Target, the GIY-YIG domain of UvrABC system protein C from Anaplasma marginale: DVAGVYKMLGANGLVLYVGKAKDLKKRLRSYYNFNQMSDRILAMVGHITELDVIVTQSEAEALLLEAQLIKTLKPKYNI

Starting antibody Fv: VH: EVQLVESGAEVKKPGSSVKVSCKASGYTSRHYVDHWVRQAPGQGLEWMGGIVPFLDKAYYAQKFQGRVTITADESTSTAYMELSSLRSEDTAVYYCARSKFLQPTAMDVWGQGTTVTVSS VL: QSALTQPASVSGSLGQSVTISCTGTSSEVKRIPFVSWYQQHPGKAPNLMIYETDRASGVSNRFSGSKSGNTASLTISGLQAEDEADYYCSSPSSSSPSVFGGGTKLTVL

Structure prediction before any mutation:
Amino acid sequence: DVAGVYKMLGANGLVLYVGKAKDLKKRLRSYYNFNQMSDRILAMVGHITELDVIVTQSEAEALLLEAQLIKTLKPKYNI
Amino acid sequence: EVQLVESGAEVKKPGSSVKVSCKASGYTSRHYVDHWVRQAPGQGLEWMGGIVPFLDKAYYAQKFQGRVTITADESTSTAYMELSSLRSEDTAVYYCARSKFLQPTAMDVWGQGTTVTVSS
Amino acid sequence: QSALTQPASVSGSLGQSVTISCTGTSSEVKRIPFVSWYQQHPGKAPNLMIYETDRASGVSNRFSGSKSGNTASLTISGLQAEDEADYYCSSPSSSSPSVFGGGTKLTVL
């Protein structure tokens, strides 16, 4: 039960999506539930080549880091 | 790049179990899946299951649920597939294969296959 | 879980083109996601040829992948004798991160 942020990377390390979880392993273990994904997320997944995971000390820290990364990187698939 | 080397061929009696190993060498992303795919003589490819070591999570095809156990030992870079209650229709070549976690259908590295023969 | 339907066999003459289809059969799937294509020669392990529309490393540009709705296609142009093999598509299902189609035997005439 480890909180953190994950970045989904496309070609040449481009960050396509930033997500947050209070339990990173639980969130990632559910990744293959493709029939529950929106069309937007399915399109994104087709471009992803790598995963980068950042463990934080708390959910609050994960929330702040996620917000900062989204603001800074403006990933294509975050809104 | 990564190479996968499987354990040797096995001849088994019905009702027994078999455990096939798959040792990886070379560099790979730590976010990978080790898959097990079998192929009976003259038949197509059949996905049995896979393990995602960094998540400590195995996934199984429903057909094999309850008979197959897939494990991994990251310290030795080795994955294992154990199939129990063997029947003659389990006679097949058993492949291990590796993909990136986020591209599970893109198995770009394959072992050479392990022939398991189940005969009475 | 959804099944992937491939023709059992296709054939083509040297130098021609052939197309192998892969169709999802689940009523819930409106497009076939994350399709891969594999080539397998007798006695050998499968070899990844294409993920979606991207060729795997070392794969000739004679091989191309495309998708339209619930159907993916592998096209092999300029057929050569060594293209004679079995071809499999793969895609996720509702319960498995990967399932294979039944396979297509390509005969080069």

The site ran across a helical face of the target, including Leu28, Tyr32, Phe34 and Leu42, and onto a strand carrying Glu50, Leu51 and Val53. Target Lys25 and Arg29 formed a basic patch beside CDR-H2, CDR-H3 lay between target Tyr32 and the strand, and CDR-L1 covered the area around target Phe34.

All structures and outcomes described here came from computational prediction, and none was measured in an experiment. Residues are numbered sequentially along each chain, not by an antibody scheme. Each variant was made from the best design so far, called the template, and compared with it.

## Variant 1

Heavy-chain L55Y/light-chain P97W was predicted to bind much more weakly than the starting design, which remained the template. Heavy-chain Leu55 had rested against target Lys25, Leu28 and Arg29, with a hydrogen bond from its backbone to Arg29. Tyrosine kept only the Leu28 contact, and neighbouring heavy-chain Phe54 lost target Leu28 and Leu51. Light-chain Trp97 met target Tyr32, as proline had. The larger ring at position 55 may have unseated CDR-H2, although the two changes were not separated.

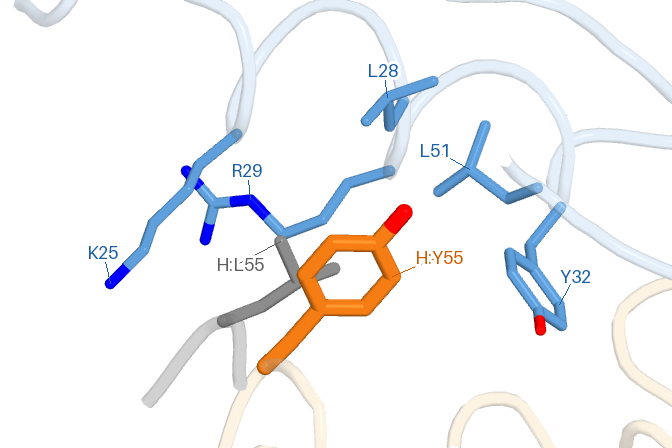
Heavy-chain L55Y, with the old side chain in gray, the new one in orange, and target Lys25, Leu28, Arg29, Tyr32 and Leu51 in blue. Here and below, any dashes link polar atoms that lie close in one sampled model; the text counts only contacts that most of the models share.

## Variant 2

Computed binding went up with heavy-chain D56E/light-chain S94I, and both changes entered the template. Heavy-chain Asp56 had only grazed target Arg29, whereas glutamate, one methylene longer, formed a salt bridge with target Lys25. Light-chain Ile94 packed against target Asn35, which serine had hardly reached. Elsewhere, light-chain Arg31 gained a salt bridge to target Asp39, while heavy-chain Lys100 lost one to target Glu50. Extra reach at either changed position could have helped.

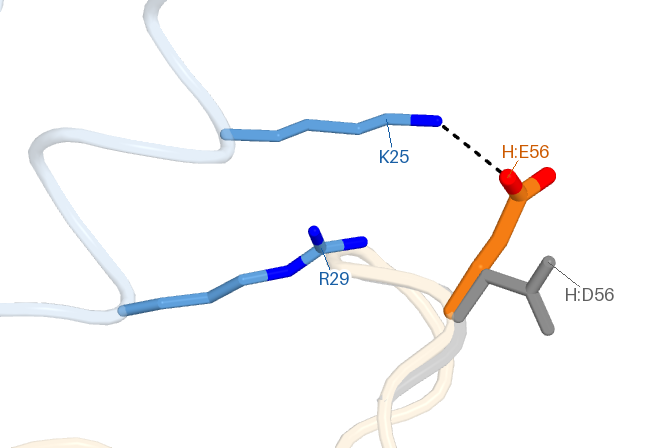
Heavy-chain D56E beside target Lys25 and Arg29.

## Variant 3

Heavy-chain K57E/D108G left predicted affinity about the same and was not kept. Glu57 preserved lysine's packing against target Arg29 and added a salt bridge to it, while position 108 had no stable target contact before or after. Light-chain Phe34, however, lost target Leu42 and Gly46. That loss may have offset the new charge pair, or the pair may have been worth little in competition with water.

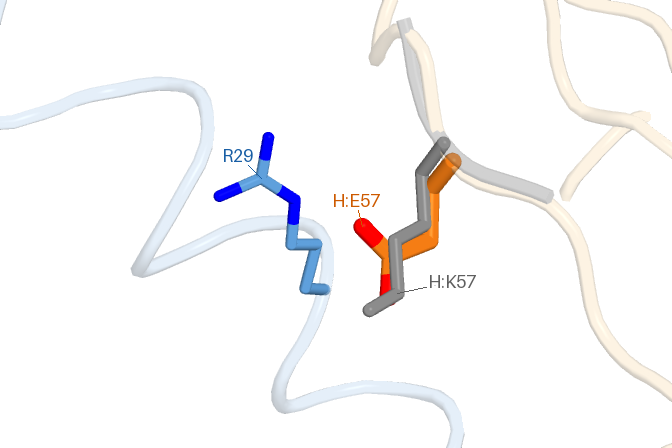
Heavy-chain K57E beside target Arg29.

## Variant 4

With light-chain F34L/I94L, computed binding was essentially unchanged, and the template stayed. Light-chain Phe34 had spanned target Phe34, Leu42, Val45 and Gly46, but the smaller leucine reached only Phe34 and Val45. Light-chain Leu94 merely brushed target Asn35 and Gln36. New contacts from light-chain Lys30 and Pro33 to target Asn35 may have compensated, along with the restored salt bridge between heavy-chain Lys100 and target Glu50.

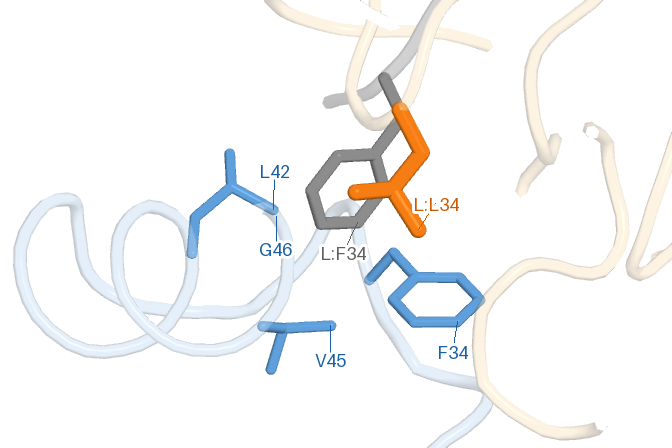
Light-chain F34L with target Phe34, Leu42, Val45 and Gly46.

## Variant 5

Heavy-chain P104W was expected to reduce affinity and was dropped. Tryptophan lay against target Tyr32 and Phe34, as proline had. Nearby, however, heavy-chain Phe101 lost its packing with target Leu28 and Tyr32 and its backbone hydrogen bond to Tyr32, and picked up target Met8. Replacing a compact, rigid residue with a bulky one probably altered how CDR-H3 sat on the helix.

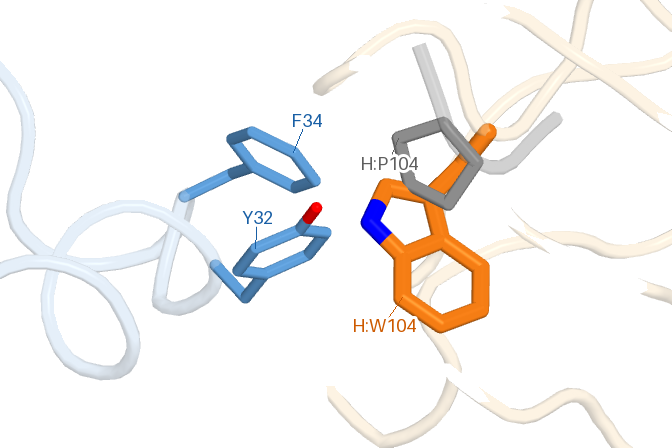
Heavy-chain P104W with target Tyr32 and Phe34.

## Variant 6

Computed binding went down with heavy-chain L55E/light-chain P92L, so neither change was kept. Heavy-chain Glu55 still touched target Arg29 but formed no salt bridge, and it gave up leucine's backbone hydrogen bond and its contacts with target Lys25 and Leu28. The salt bridge from heavy-chain Glu56 to target Lys25 also disappeared. Light-chain Leu92 kept proline's contact with target Phe34. Despite the basic surroundings, position 55 seemed better suited to nonpolar packing, though the light-chain change could have contributed.

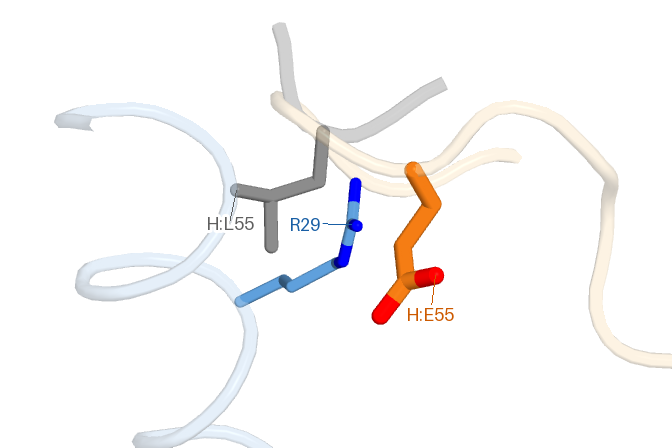
Heavy-chain L55E near target Arg29, with the old binder laid onto the new pose.

## Variant 7

Heavy-chain H31Y/light-chain I94L was predicted to bind about as tightly as the template, which was retained. Heavy-chain His31 had packed against target Leu51 and hydrogen-bonded to its backbone. Tyrosine extended along the strand, touching both Leu51 and Val53 and bonding to the Val53 backbone instead. Light-chain Leu94 met target Asn35, as isoleucine had. Trading one backbone partner for another appeared to be an even exchange.

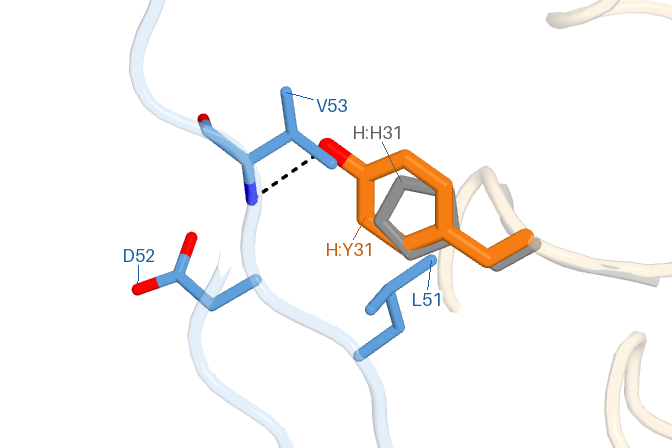
Heavy-chain H31Y along target Leu51, Asp52 and Val53.

## Variant 8

On its own, heavy-chain H31V lowered computed binding and was discarded. Valine touched target Leu51 and Val53, but its side chain could not replace histidine's hydrogen bond. Heavy-chain Phe54 also lost target Leu51, and light-chain Pro33 lost target Phe34 and Leu42. A short, branched residue apparently supported the interface less well here than a ring did.

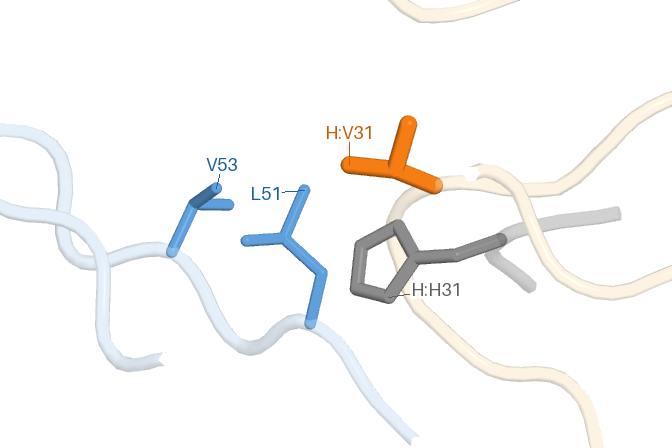
Heavy-chain H31V with target Leu51 and Val53.

## Variant 9

Heavy-chain V52F/light-chain F34E was expected to reduce affinity sharply and was not carried forward. Heavy-chain Phe52 packed against target Tyr32, which valine had only skimmed, but heavy-chain Tyr59 lost its contact with that ring. Light-chain Glu34 kept target Phe34 while losing Leu42, Val45 and Gly46. Placing a carboxylate on this nonpolar patch was probably costly, and crowding around target Tyr32 may have added to the penalty.

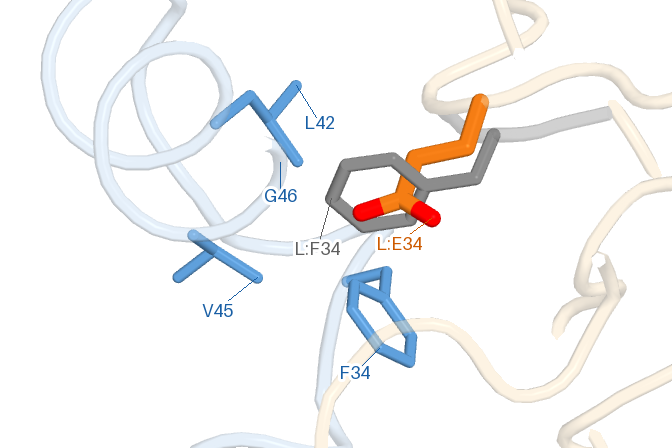
Light-chain F34E with target Phe34, Leu42, Val45 and Gly46.

## Variant 10

Computed binding fell steeply with heavy-chain Y59Q/K100T, leaving the template in place. Tyr59 had leaned on target Tyr32, and glutamine scarcely reached it. Thr100 kept lysine's contact with target Thr49. Heavy-chain Pro104 also lost target Tyr32, while target Leu51 lost its hydrogen bond with heavy-chain His31 and its packing with heavy-chain Phe54. The fit seemed to loosen around both target residues, but neither change could be singled out.

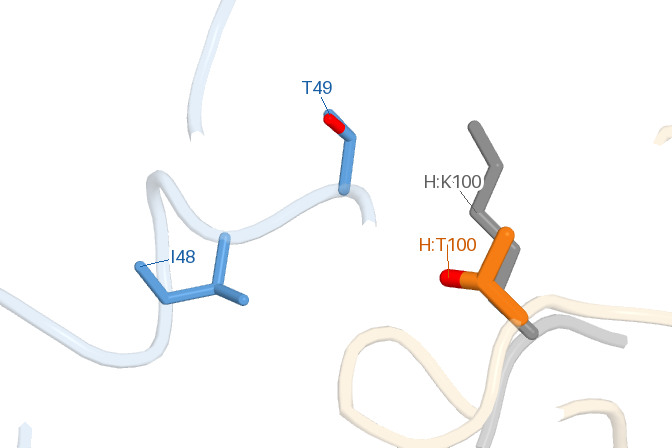
Heavy-chain K100T beside target Ile48 and Thr49.

## Variant 11

The variant carrying heavy-chain Q103Y/light-chain F34L was predicted to bind more weakly and was set aside. Heavy-chain Gln103 had hydrogen-bonded to the backbone of target Ile48, whereas tyrosine rested on target Gly46. Light-chain Leu34 again missed target Leu42 and Gly46, and heavy-chain Phe101 lost target Leu51. Because F34L had been tolerated in variant 4, albeit with a different partner, losing the glutamine was the likelier cause.

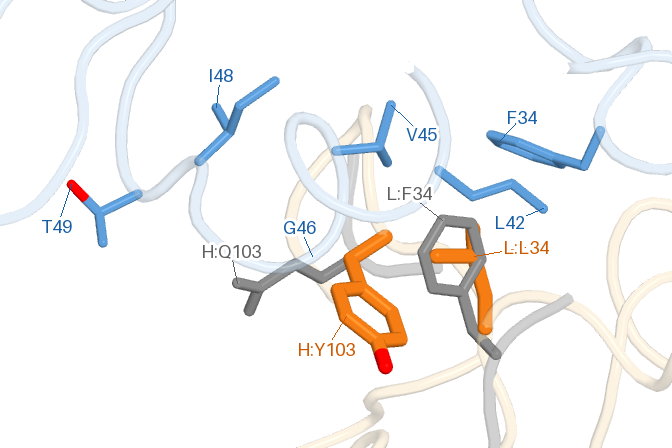
Light-chain F34L and heavy-chain Q103Y with target Phe34, Leu42, Val45, Gly46, Ile48 and Thr49.

## Variant 12

Heavy-chain H31Y/light-chain P33L was expected to enhance affinity and became the template. Heavy-chain Tyr31 covered target Leu51 and Val53, this time without a hydrogen bond to the strand. Light-chain Leu33 touched target Phe34 and Leu42, as proline had, while light-chain Ile94 eased away from target Asn35. Since H31Y had brought no gain in variant 7, leucine may have filled the nonpolar patch better, though its unchanged partners did not establish this.

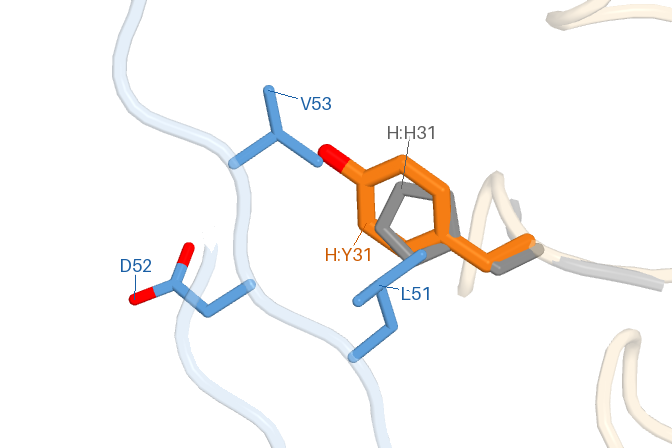
Heavy-chain H31Y with target Leu51, Asp52 and Val53.

## Variant 13

Heavy-chain Y59K/K100N made little difference to computed binding and was not adopted. Lys59 maintained tyrosine's contact with target Tyr32, presumably through its methylene chain. Lys100 had packed against target Thr49 and bonded to its backbone, while asparagine touched target Glu50 instead. Heavy-chain Phe54 and Leu55 lost some packing without an evident net cost. Set beside variant 10, this suggested that reaching target Tyr32 mattered more at position 59 than having a ring.

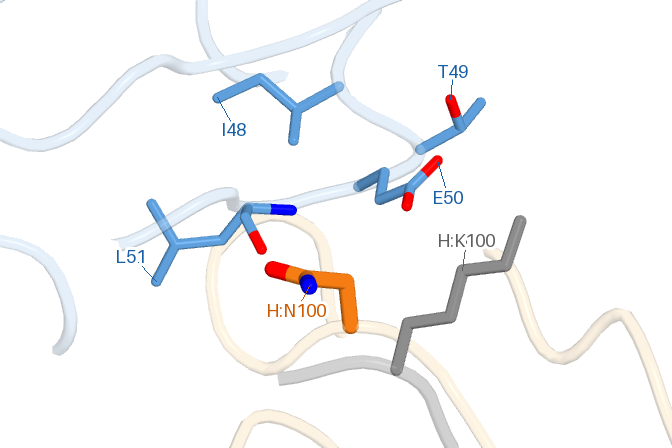
Heavy-chain K100N near target Ile48, Thr49, Glu50 and Leu51.

## Variant 14

Much weaker binding was predicted for heavy-chain L102D/light-chain I94Q, and the template stood. Heavy-chain Leu102 had nestled against target Met8 and Ile48. Aspartate lost Met8, although it formed hydrogen bonds with target Tyr31 and the Glu50 backbone. Light-chain Gln94 added a hydrogen bond to target Asn35, but heavy-chain Tyr31 and Phe54 both lost target Leu51. The new bonds probably could not repay the cost of putting a negative charge among nonpolar residues and next to target Glu50.

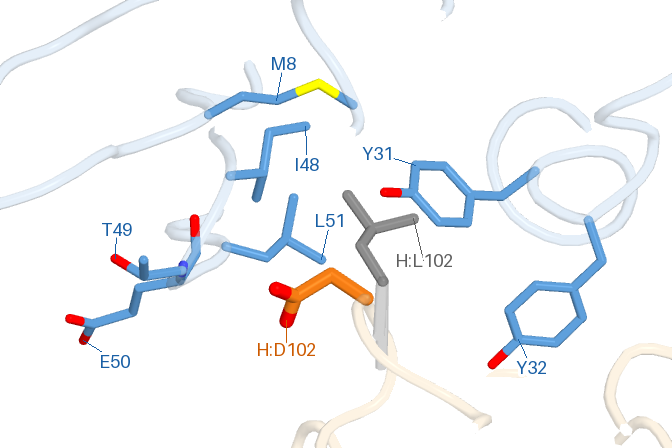
Heavy-chain L102D among target Met8, Tyr31, Tyr32 and Ile48 through Leu51.

## Variant 15

Light-chain P97L was predicted to bind more tightly and joined the template. Leucine lay against target Tyr32, like proline before it, so the contact differences appeared elsewhere. Heavy-chain Val52 gained target Tyr32, heavy-chain Leu102 gained target Tyr31, and heavy-chain Ser29 hydrogen-bonded to target Glu50, while heavy-chain Lys100 lost its bond to target Thr49. A flexible aliphatic side chain may have let both chains settle more closely around Tyr32.

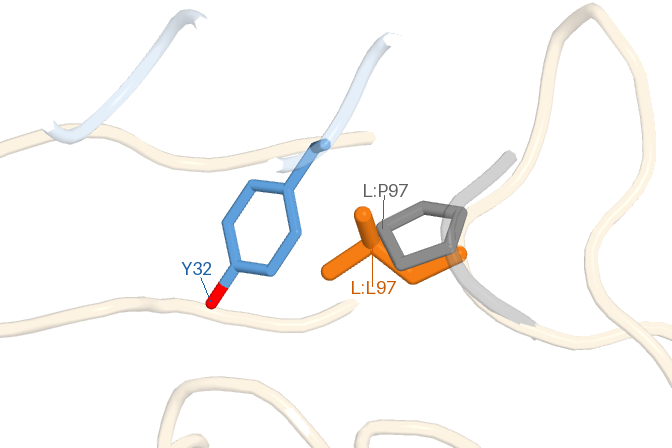
Light-chain P97L beside target Tyr32.

## Variant 16

With heavy-chain K100Y, computed binding dropped sharply, and the change was rejected. Lysine had touched target Thr49, whereas tyrosine spread across Ile48, Thr49 and Glu50 and hydrogen-bonded to the backbones of Glu50 and Leu51. However, adjacent heavy-chain Phe101 lost its packing with target Leu28 and Tyr32, and heavy-chain Ser29 lost its bond to target Glu50. As in variant 5, a large ring in CDR-H3 seemed to fit at the expense of Phe101.

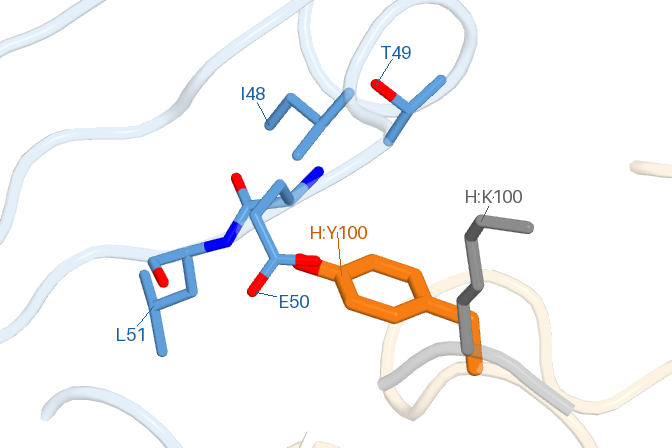
Heavy-chain K100Y near target Ile48, Thr49, Glu50 and Leu51.

## Variant 17

The reversion heavy-chain Y31H left predicted affinity about level, so the template kept tyrosine. Histidine gave up target Val53 but still touched Leu51, and it hydrogen-bonded to target Glu50 and the Leu51 backbone. Its polar contacts appeared to balance tyrosine's broader packing. This also pointed to light-chain P33L as the likelier source of the gain in variant 12.

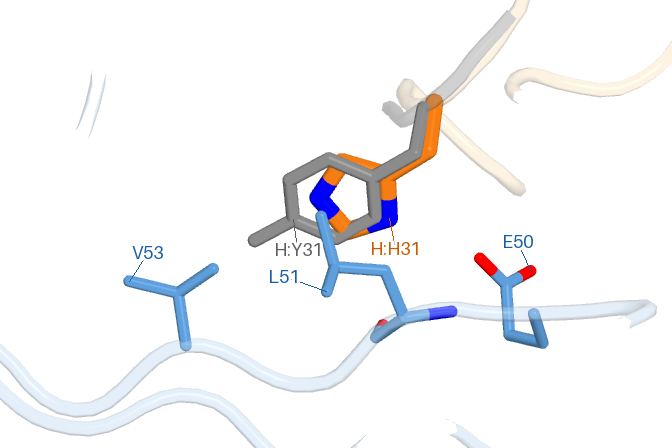
Heavy-chain Y31H with target Glu50, Leu51 and Val53.

## Final design

Variant 15 was the best overall and was predicted to bind much more tightly than the start, with a confidently modelled interface. It carried heavy-chain H31Y/D56E and light-chain P33L/S94I/P97L.

Final Fv: VH: EVQLVESGAEVKKPGSSVKVSCKASGYTSRYYVDHWVRQAPGQGLEWMGGIVPFLEKAYYAQKFQGRVTITADESTSTAYMELSSLRSEDTAVYYCARSKFLQPTAMDVWGQGTTVTVSS VL: QSALTQPASVSGSLGQSVTISCTGTSSEVKRILFVSWYQQHPGKAPNLMIYETDRASGVSNRFSGSKSGNTASLTISGLQAEDEADYYCSSPSISSLSVFGGGTKLTVL

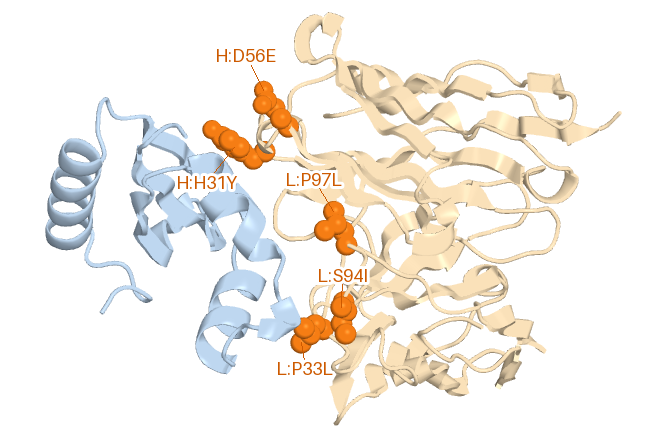
The whole final complex, with the target in pale blue, the binder in pale orange and the side chains that differ from the start as orange spheres.

## What the target wanted from a binder

The predictions favored a nonpolar core, with heavy-chain Phe54, Leu55, Phe101 and Leu102 covering target Met8, Leu28, Tyr32, Ile48 and Leu51. Around target Tyr32 they favored leucine at light-chain 97, compact proline at heavy-chain 104, and a side chain at heavy-chain 59 able to reach the ring. The patch at target Phe34 and Leu42 suited hydrophobic residues, with leucine at light-chain 33 and phenylalanine at light-chain 34, where leucine also seemed tolerable.

The favored polar contacts included heavy-chain Glu56 with target Lys25, which arrived together with light-chain Ile94, and heavy-chain Gln103 with the backbone of target Ile48. At heavy-chain 31, histidine and tyrosine served about equally, and valine less well.

The predictions argued against large aromatics at heavy-chain 100 and 104, both of which disturbed Phe101. Less directly, because these came in paired changes, they disfavored tyrosine at heavy-chain 55 and 103, and acidic residues at heavy-chain 55 and 102 or light-chain 34. Added hydrogen bonds and salt bridges did not reliably raise computed binding, especially when existing nonpolar packing was lost along the way.